Shaping a minibinder to an iron-sulfur cluster assembly accessory protein

The surface covered by the binder spans a helix, several strands and their neighboring loops on an iron-sulfur cluster assembly accessory protein from a Chloroflexota bacterium. It mixes nonpolar side chains, exposed backbone and charged groups. All structures and changes in binding described here come from computation, not measurement.

The target sequence is: MITVTPAAAVQIKEIMAQEKKDGASLRIFLDTRNGRPEYGLAFDDQAREGDLEVESEGLKILVDPASAAYVVGSEIDFSSGLEGKGFTITNPNLQHGGCACGGGSCGCGGH

The 87-residue starting binder is: GFVERRYYRRAGGYRLEIRLIFDVDLGRLVEAIIYVYDRRTGRPAMNAPFVIEFKEVVNDARSIRRAFLRALRLGRFIVRNIEALEQ

This is the structural model for those sequences.
Amino acid sequence: MITVTPAAAVQIKEIMAQEKKDGASLRIFLDTRNGRPEYGLAFDDQAREGDLEVESEGLKILVDPASAAYVVGSEIDFSSGLEGKGFTITNPNLQHGGCACGGGSCGCGGH
Amino acid sequence: GFVERRYYRRAGGYRLEIRLIFDVDLGRLVEAIIYVYDRRTGRPAMNAPFVIEFKEVVNDARSIRRAFLRALRLGRFIVRNIEALEQ
């Protein structure tokens, strides 16, 4: 499941209108080419082979297969808060410390 | 391979980085990436930069300038909407 907040959906639709992309899909991806993973947003007119296709808040969303593991479960917001301004993507499935080991490399004390 | 050119422009309380990505093998511009930084903190304002992919051939000075200005206009629009929420 991929969620776009109502605030983000309004902003995306306004950008679509400005860019004359009113019928396009929102592509969400993770770019790993530069060593550090980074989310990205783009408009795309057509799905590509293997894309995940989802609808949220009246938007068609496309995710390529390589990005799916990082994008599924995410929320896309547009805000001006202290924790983020503009388009922010968070994924609660990825925001846990990511350390489920029994005290190995990350030093998690956990149960 | 790919090479990049980075351009910085002020937009209100924010700074835009427009990153143009050139495919050296094809001899053309392929992407413009729009980053937004908070000028007060110097940190990225958003964690999801917006990317314009160019499906048409963009390889001469005029077309590259048009692509840059399109990216800049989009970046300024994003900042304007952030600032509207801050009011």

Initially, the binder's fourth strand pairs with the target backbone at L41, and the preceding loop runs along target K85 to I89. The binder's helix rests against target I15 and F78. Each step applies swaps to the working design, the best binder so far. Swaps always name binder residues, and because they come in pairs, their individual effects can only be inferred.

The first step is P44R+P49V. Binder P44, in the loop, has no stable contact, while P49, in the fourth strand, forms a backbone hydrogen bond with target L41. With these swaps, the binder is predicted to bind better, and the variant becomes the working design. R44 forms a salt bridge with target E38, and V49 extends the backbone pairing to target Y39. Valine supplies the amide hydrogen that proline lacks, so either swap could explain the gain.

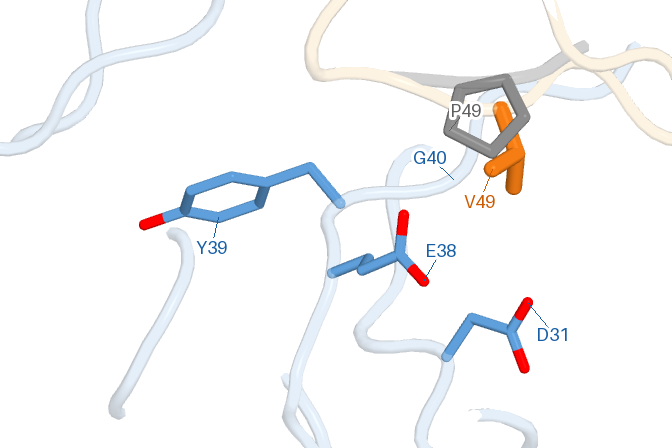
P49V beside target D31, E38, Y39 and G40, with the old side chain gray, the new one orange and target residues blue. The close-ups each come from a single predicted structure, whose polar contacts are dashed; a bond that most other predictions lack is treated as absent in the text.

Next comes R44H+I82S. Binder R44 pairs with target E38, and I82, in the helix, packs against target F78, K85 and G86. The pair greatly weakens predicted affinity. H44 only grazes E38, while S82 hydrogen-bonds to the target's S79 backbone but leaves G86. That polar bond probably cannot repay the loss of a salt bridge and nonpolar bulk.

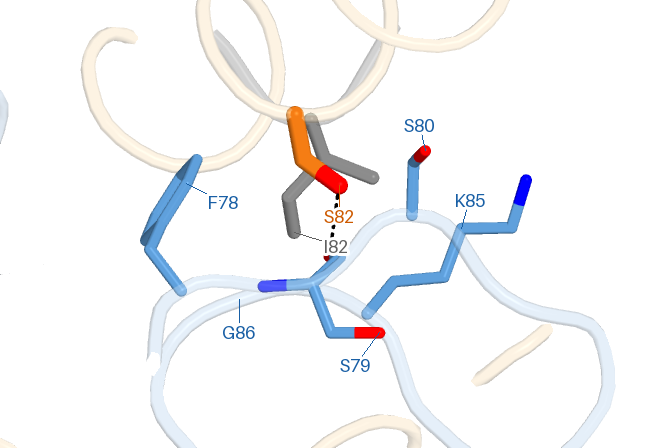
I82S beside target F78, S79, S80, K85 and G86.

I82L+L85F alters the same isoleucine and its helix neighbor L85, which lies on target F78, S79 and S80. Predicted binding trails that of the working design. Both new residues keep the old partners, but binder I78 loses its packing on target F78 and F87. The altered shapes may prevent the helix from seating closely.

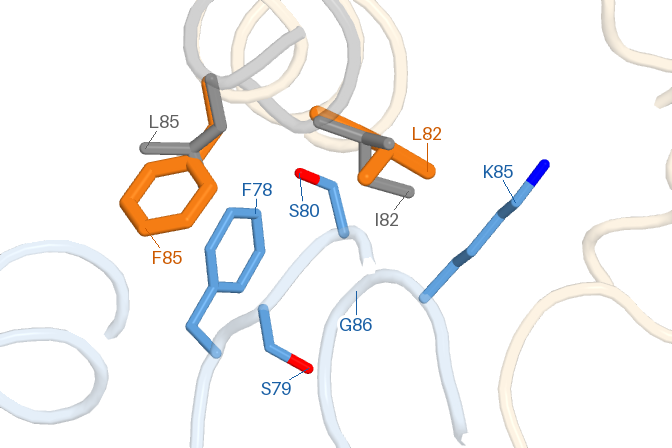
I82L+L85F beside target F78, S79, S80, K85 and G86.

V49P+V51I concerns the fourth strand, where V49 pairs with target Y39 and L41, and V51 pairs with L41 and packs on target F29. Computed affinity diminishes. I51 keeps the valine's contacts, whereas P49 gives up the bond to Y39. This suggests that backbone pairing at position 49 matters, although the isoleucine may share the blame.

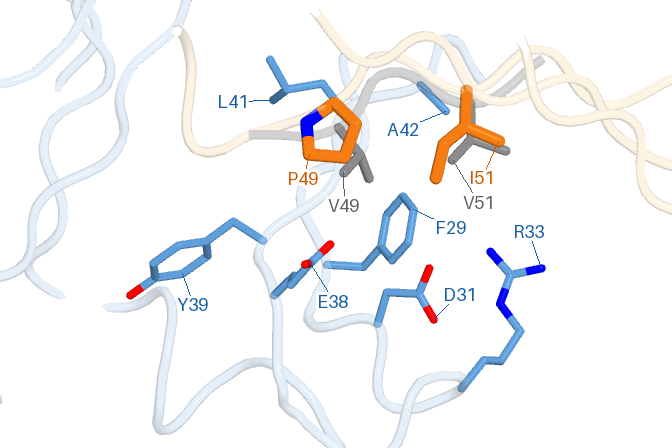
V49P+V51I beside target F29, E38, Y39, L41 and A42.

R44Q+F50L replaces the arginine that bridges to target E38 and a strand phenylalanine resting on target L41 and F43. The predicted result is a regression from the working design. Neutral Q44 scarcely reaches E38, and L50 trades F43 for target F87. The missing charge pair is a plausible cause.

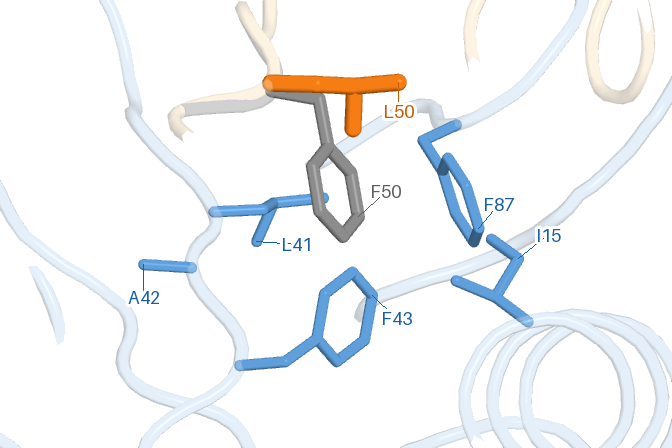
F50L beside target I15, L41, F43 and F87.

In V51I+E86Q, the outgoing valine touches target F29 and L41, and the helix glutamate packs on target S80 and pairs with target K85. Modelled binding deteriorates. I51 again preserves its contacts, and Q86 stays against S80 without the salt bridge. The lost attraction to the lysine is the most visible explanation.

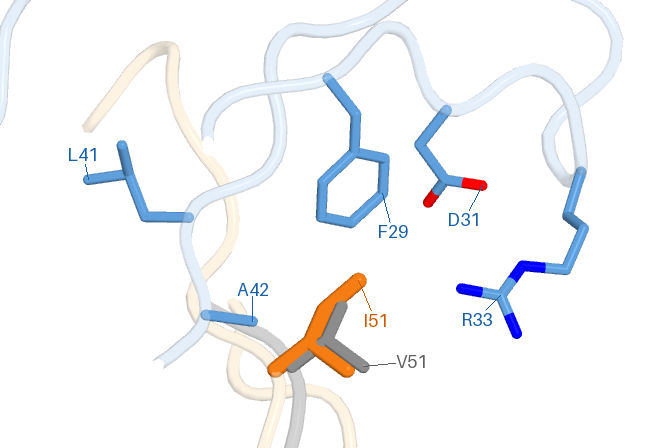
V51I beside target F29, D31, R33, L41 and A42.

F50L+E53P changes two strand residues. Binder F50 packs on target L41 and F43, and E53 pairs with target R48 but lies near the like-charged target D44. If both swaps are made, the binder is expected to bind better, so they are carried forward. L50 touches L41, F43 and F87, while P53 packs against target A42, F43 and D45. Relief of repulsion and closer nonpolar packing probably outweigh the forfeited salt bridge.

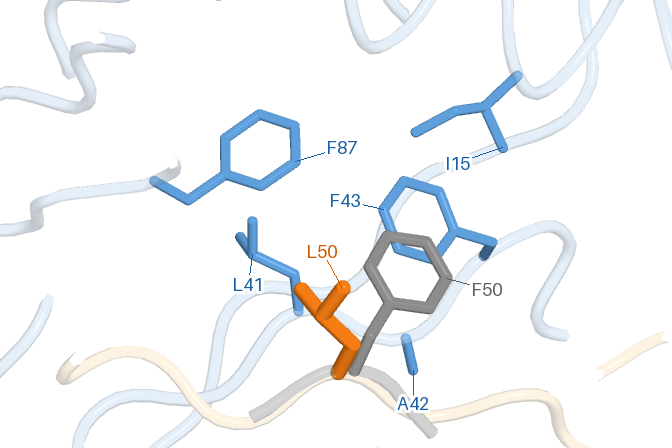
F50L beside target I15, L41, A42, F43 and F87.

V49Y+L50F enlarges adjacent strand residues. V49 touches target E38 and pairs with Y39 and L41, while L50 sits among target L41, F43 and F87. The pair weakens predicted affinity. Y49 spreads over target F29 and G40 and hydrogen-bonds to target D31, and F50 reaches target I15. However, binder R19, E31 and I33 lose their hold on target R33 and N34, so the added bulk may displace that loop.

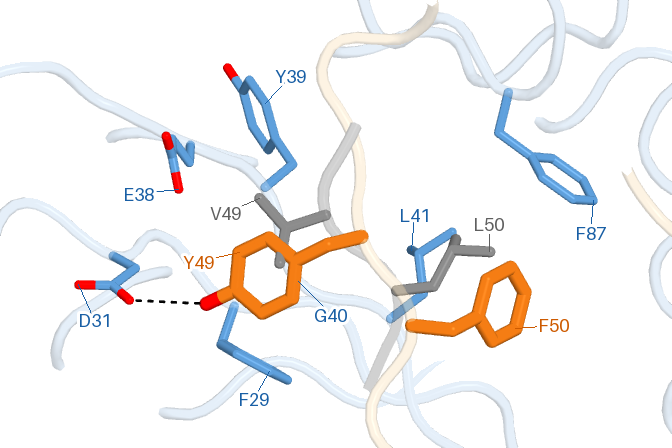
V49Y+L50F beside target F29, D31, E38, Y39, G40, L41 and F87.

E31F+I78L replaces a third-strand glutamate paired with target R33 and a helix isoleucine packed on target F78 and F87. Predicted binding falls far behind that of the working design. No reliable pose emerges, so the new contacts are unknown. Losing the charge pair or reshaping the packed side chain could each be responsible.

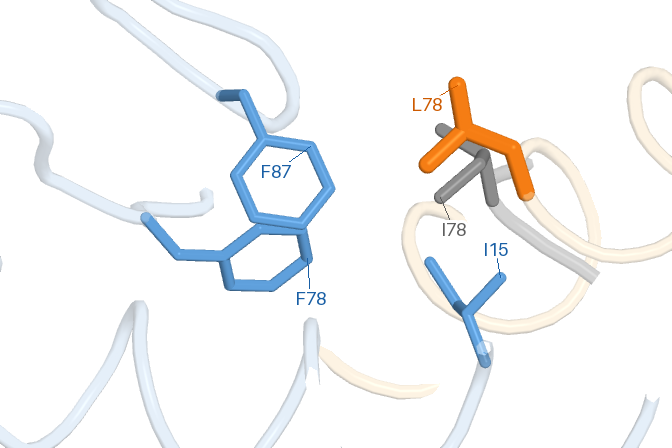
I78L beside target I15, F78 and F87.

E31Q+R44A neutralizes the binder residues that form salt bridges with target R33 and E38. Computed affinity is greatly diminished. Q31 merely brushes R33, and A44 finds no lasting partner. Since glutamine is about the size of glutamate, the result points to charge as important on this part of the surface.

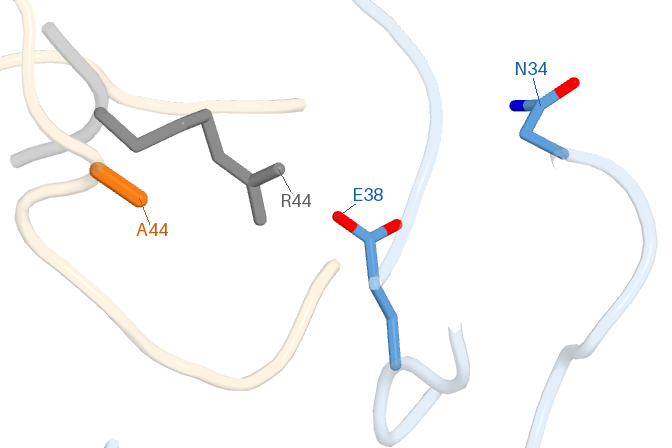
R44A beside target N34 and E38.

M46E+L74F alters a loop methionine lying along target K85, G86 and F87, and a helix leucine packed on target I15 and F43. The prediction is a large regression. The complex cannot be modelled with confidence, leaving no contacts to explain it. Glutamate may be too polar for the methionine's place, or phenylalanine too large for the leucine's.

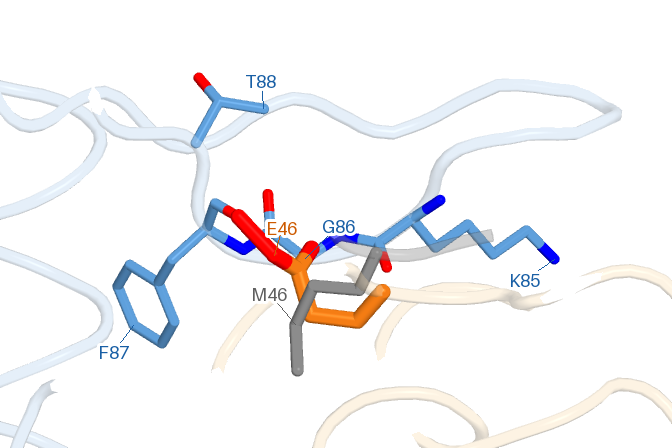
M46E beside target K85, G86, F87 and T88.

K55Q+R73W removes two positive charges, since loop residue K55 pairs with target D44 and helix residue R73 with target E19. Modelled binding deteriorates sharply. Q55 makes only glancing contact with target K21 and D45, and W73 settles against target Q18. The new aromatic packing appears a poor substitute for salt bridges to these acidic residues.

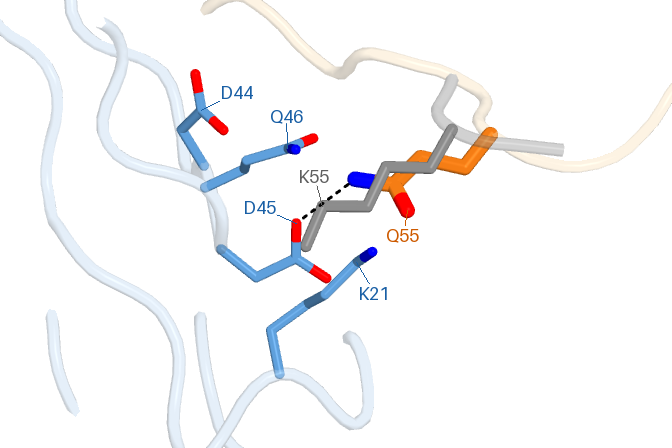
K55Q beside target K21, D44, D45 and Q46.

In Y14L+E31S, the second-strand tyrosine lightly touches target K85, and the glutamate pairs with target R33. With these swaps, the binder is expected to bind far worse. Neither new residue holds a steady contact, and the binder shifts on the target. Every replacement of E31 tried accompanies a large loss, suggesting that its salt bridge is an anchor.

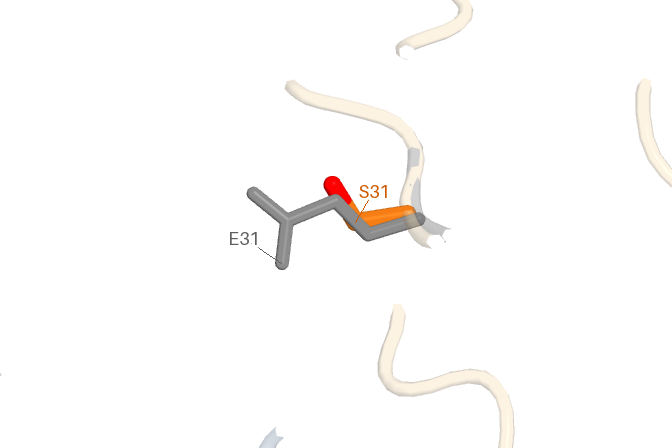
E31S, with the old binder laid onto the new pose and no target residue near enough to draw.

L50S+I78L changes the strand leucine on target L41, F43 and F87, and the helix isoleucine on target F78 and F87. The pair severely weakens predicted affinity. The binder moves, with S50 now against target F29 and A42 and pairing with the L41 and F43 backbone, while L78 keeps only F87. Serine probably leaves the nonpolar center underfilled, though I78L also features in an earlier large loss.

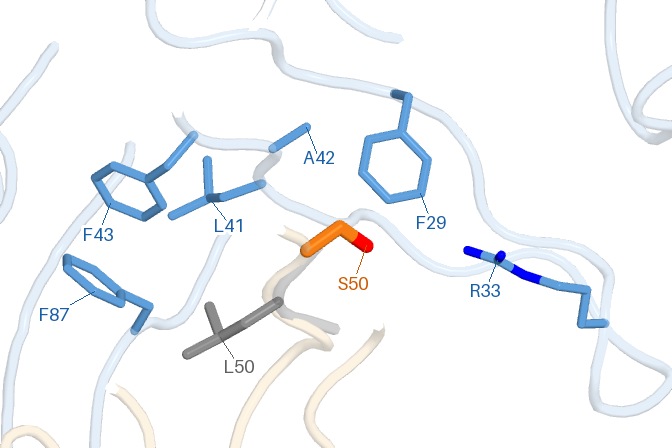
L50S beside target F29, L41, A42, F43 and F87.

R19S+F77Y involves a second-strand arginine hydrogen-bonded to target N34 and a helix phenylalanine packed on target E14, I15 and Q18. Predicted binding trails the working design by a wide margin. The pose changes, S19 has no stable partner, and Y77 exchanges its packing for a hydrogen bond to E14. Serine is probably too short to reach N34, and the tyrosine hydroxyl may draw the ring out of place.

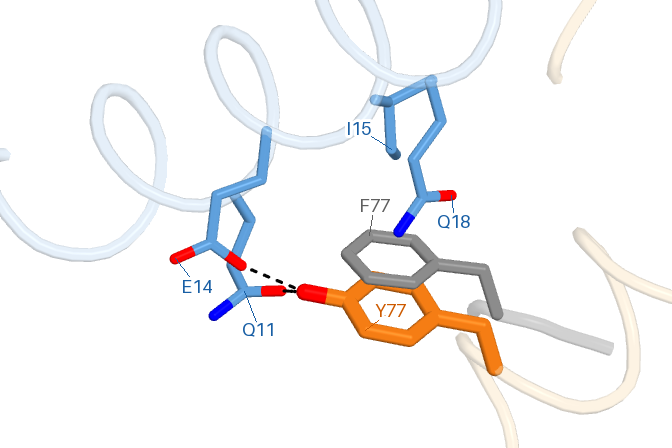
F77Y beside target Q11, E14, I15 and Q18.

I78Y+E86Q replaces the isoleucine on target F78 and F87, along with the glutamate that now hydrogen-bonds to target S80 and pairs with K85. Computed affinity drops steeply. The variant has no dependable pose from which to read contacts. Because E86Q accompanies a milder loss earlier, crowding by the tyrosine is a reasonable suspect.

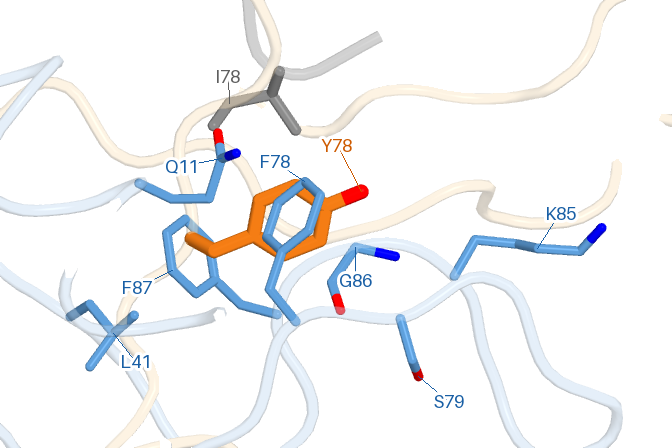
I78Y, with the variant laid onto the earlier design's pose, beside target L41, F78, G86 and F87.

In P53Y+F77L, the proline packs on target A42, F43 and D45, and the phenylalanine on target E14, I15 and Q18. The predicted outcome is a step back from the working design. Y53 loses F43, while L77 keeps the same partners with a smaller side chain. Looser packing at either site could account for the decline.

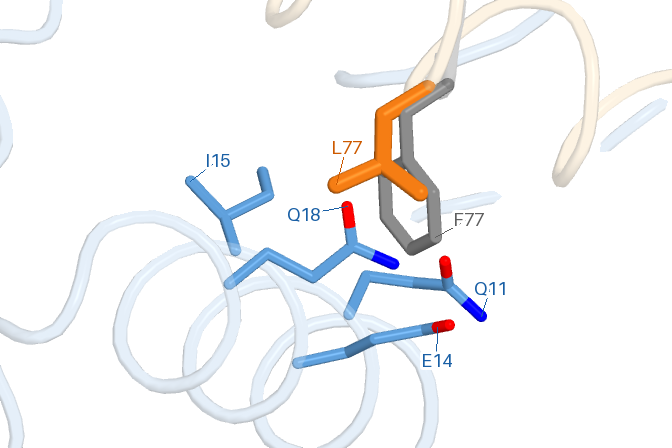
F77L beside target Q11, E14, I15 and Q18.

V51R+E86S changes the valine that now packs on target F29 and A42 and pairs with L41 and F43, together with the glutamate bound to target S80 and K85. Modelled binding worsens. R51 retains the valine's contacts but brings positive charge near target R33, and S86 loses the salt bridge and hardly meets S80. Both electrostatic changes are likely unfavorable.

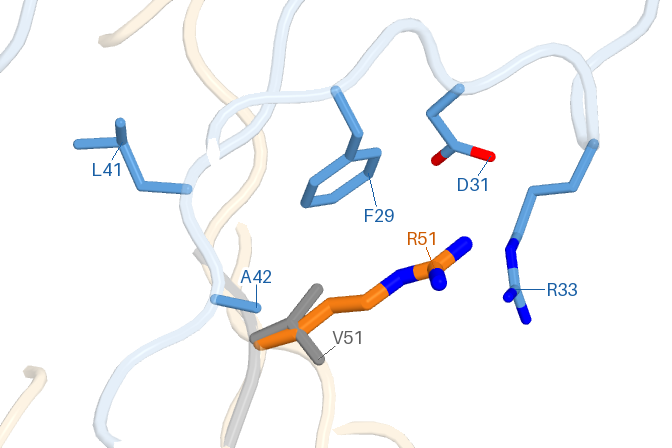
V51R beside target F29, D31, R33, L41 and A42.

A48V+N81R alters a loop alanine that touches only target F87, and a helix asparagine that hydrogen-bonds to target Q11 and packs on Q11 and F78. If these swaps are made, the binder is predicted to bind better, and both are kept. V48 packs against target G40, L41, F87, T88 and I89, while R81 reproduces the asparagine's contacts. The valine plausibly fills spare room, although its contribution is not isolated.

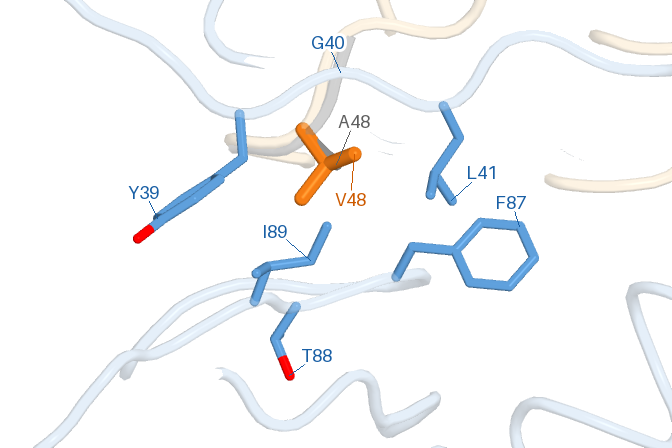
A48V beside target Y39, G40, L41, F87, T88 and I89.

This variant, carrying P44R+A48V+P49V+F50L+E53P+N81R, is the best design overall. It is predicted to bind far better than the starting binder, and its interface is modelled with confidence.

Its sequence is: GFVERRYYRRAGGYRLEIRLIFDVDLGRLVEAIIYVYDRRTGRRAMNVVLVIPFKEVVNDARSIRRAFLRALRLGRFIVRRIEALEQ

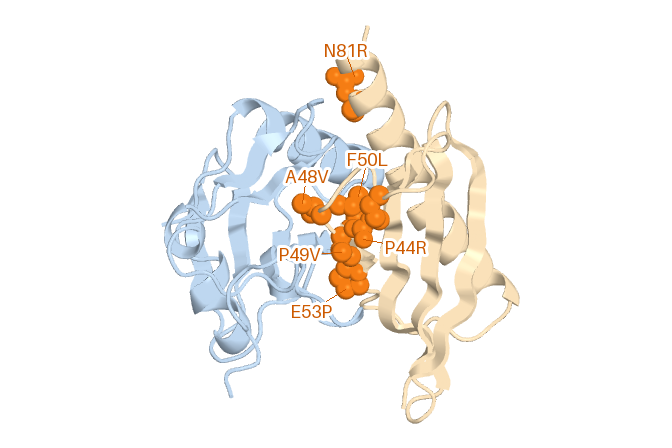
The whole final complex, with the target pale blue, the binder pale orange and side chains that differ from the start as orange spheres.

Taken together, the predictions favor a binder that pairs a strand with target Y39, L41 and F43 and covers the adjacent nonpolar surface with moderately sized side chains. On the binder, this means valine at 48, 49 and 51, leucine at 50 and proline at 53, with M46 retained in the loop. Position 49 appears to need a backbone amide hydrogen. In the binder's helix, L74, F77, I78, I82 and L85 supply nonpolar packing, chiefly against target I15, F78 and F87, while R81 hydrogen-bonds to target Q11.

Around this center, the predictions favor complementary charges. Acidic binder residues at 31 and 86 meet target R33 and K85, and basic ones at 44, 55 and 73 meet target E38, D44 and E19. Binder R19 reaches target N34. With the caution that no swap is tested alone, the changes to avoid are neutralizing these salt bridges, placing like charges near target R33 or D44, putting serine at binder 50 or 82, and introducing aromatic rings at binder 49, 74, 78 or 85.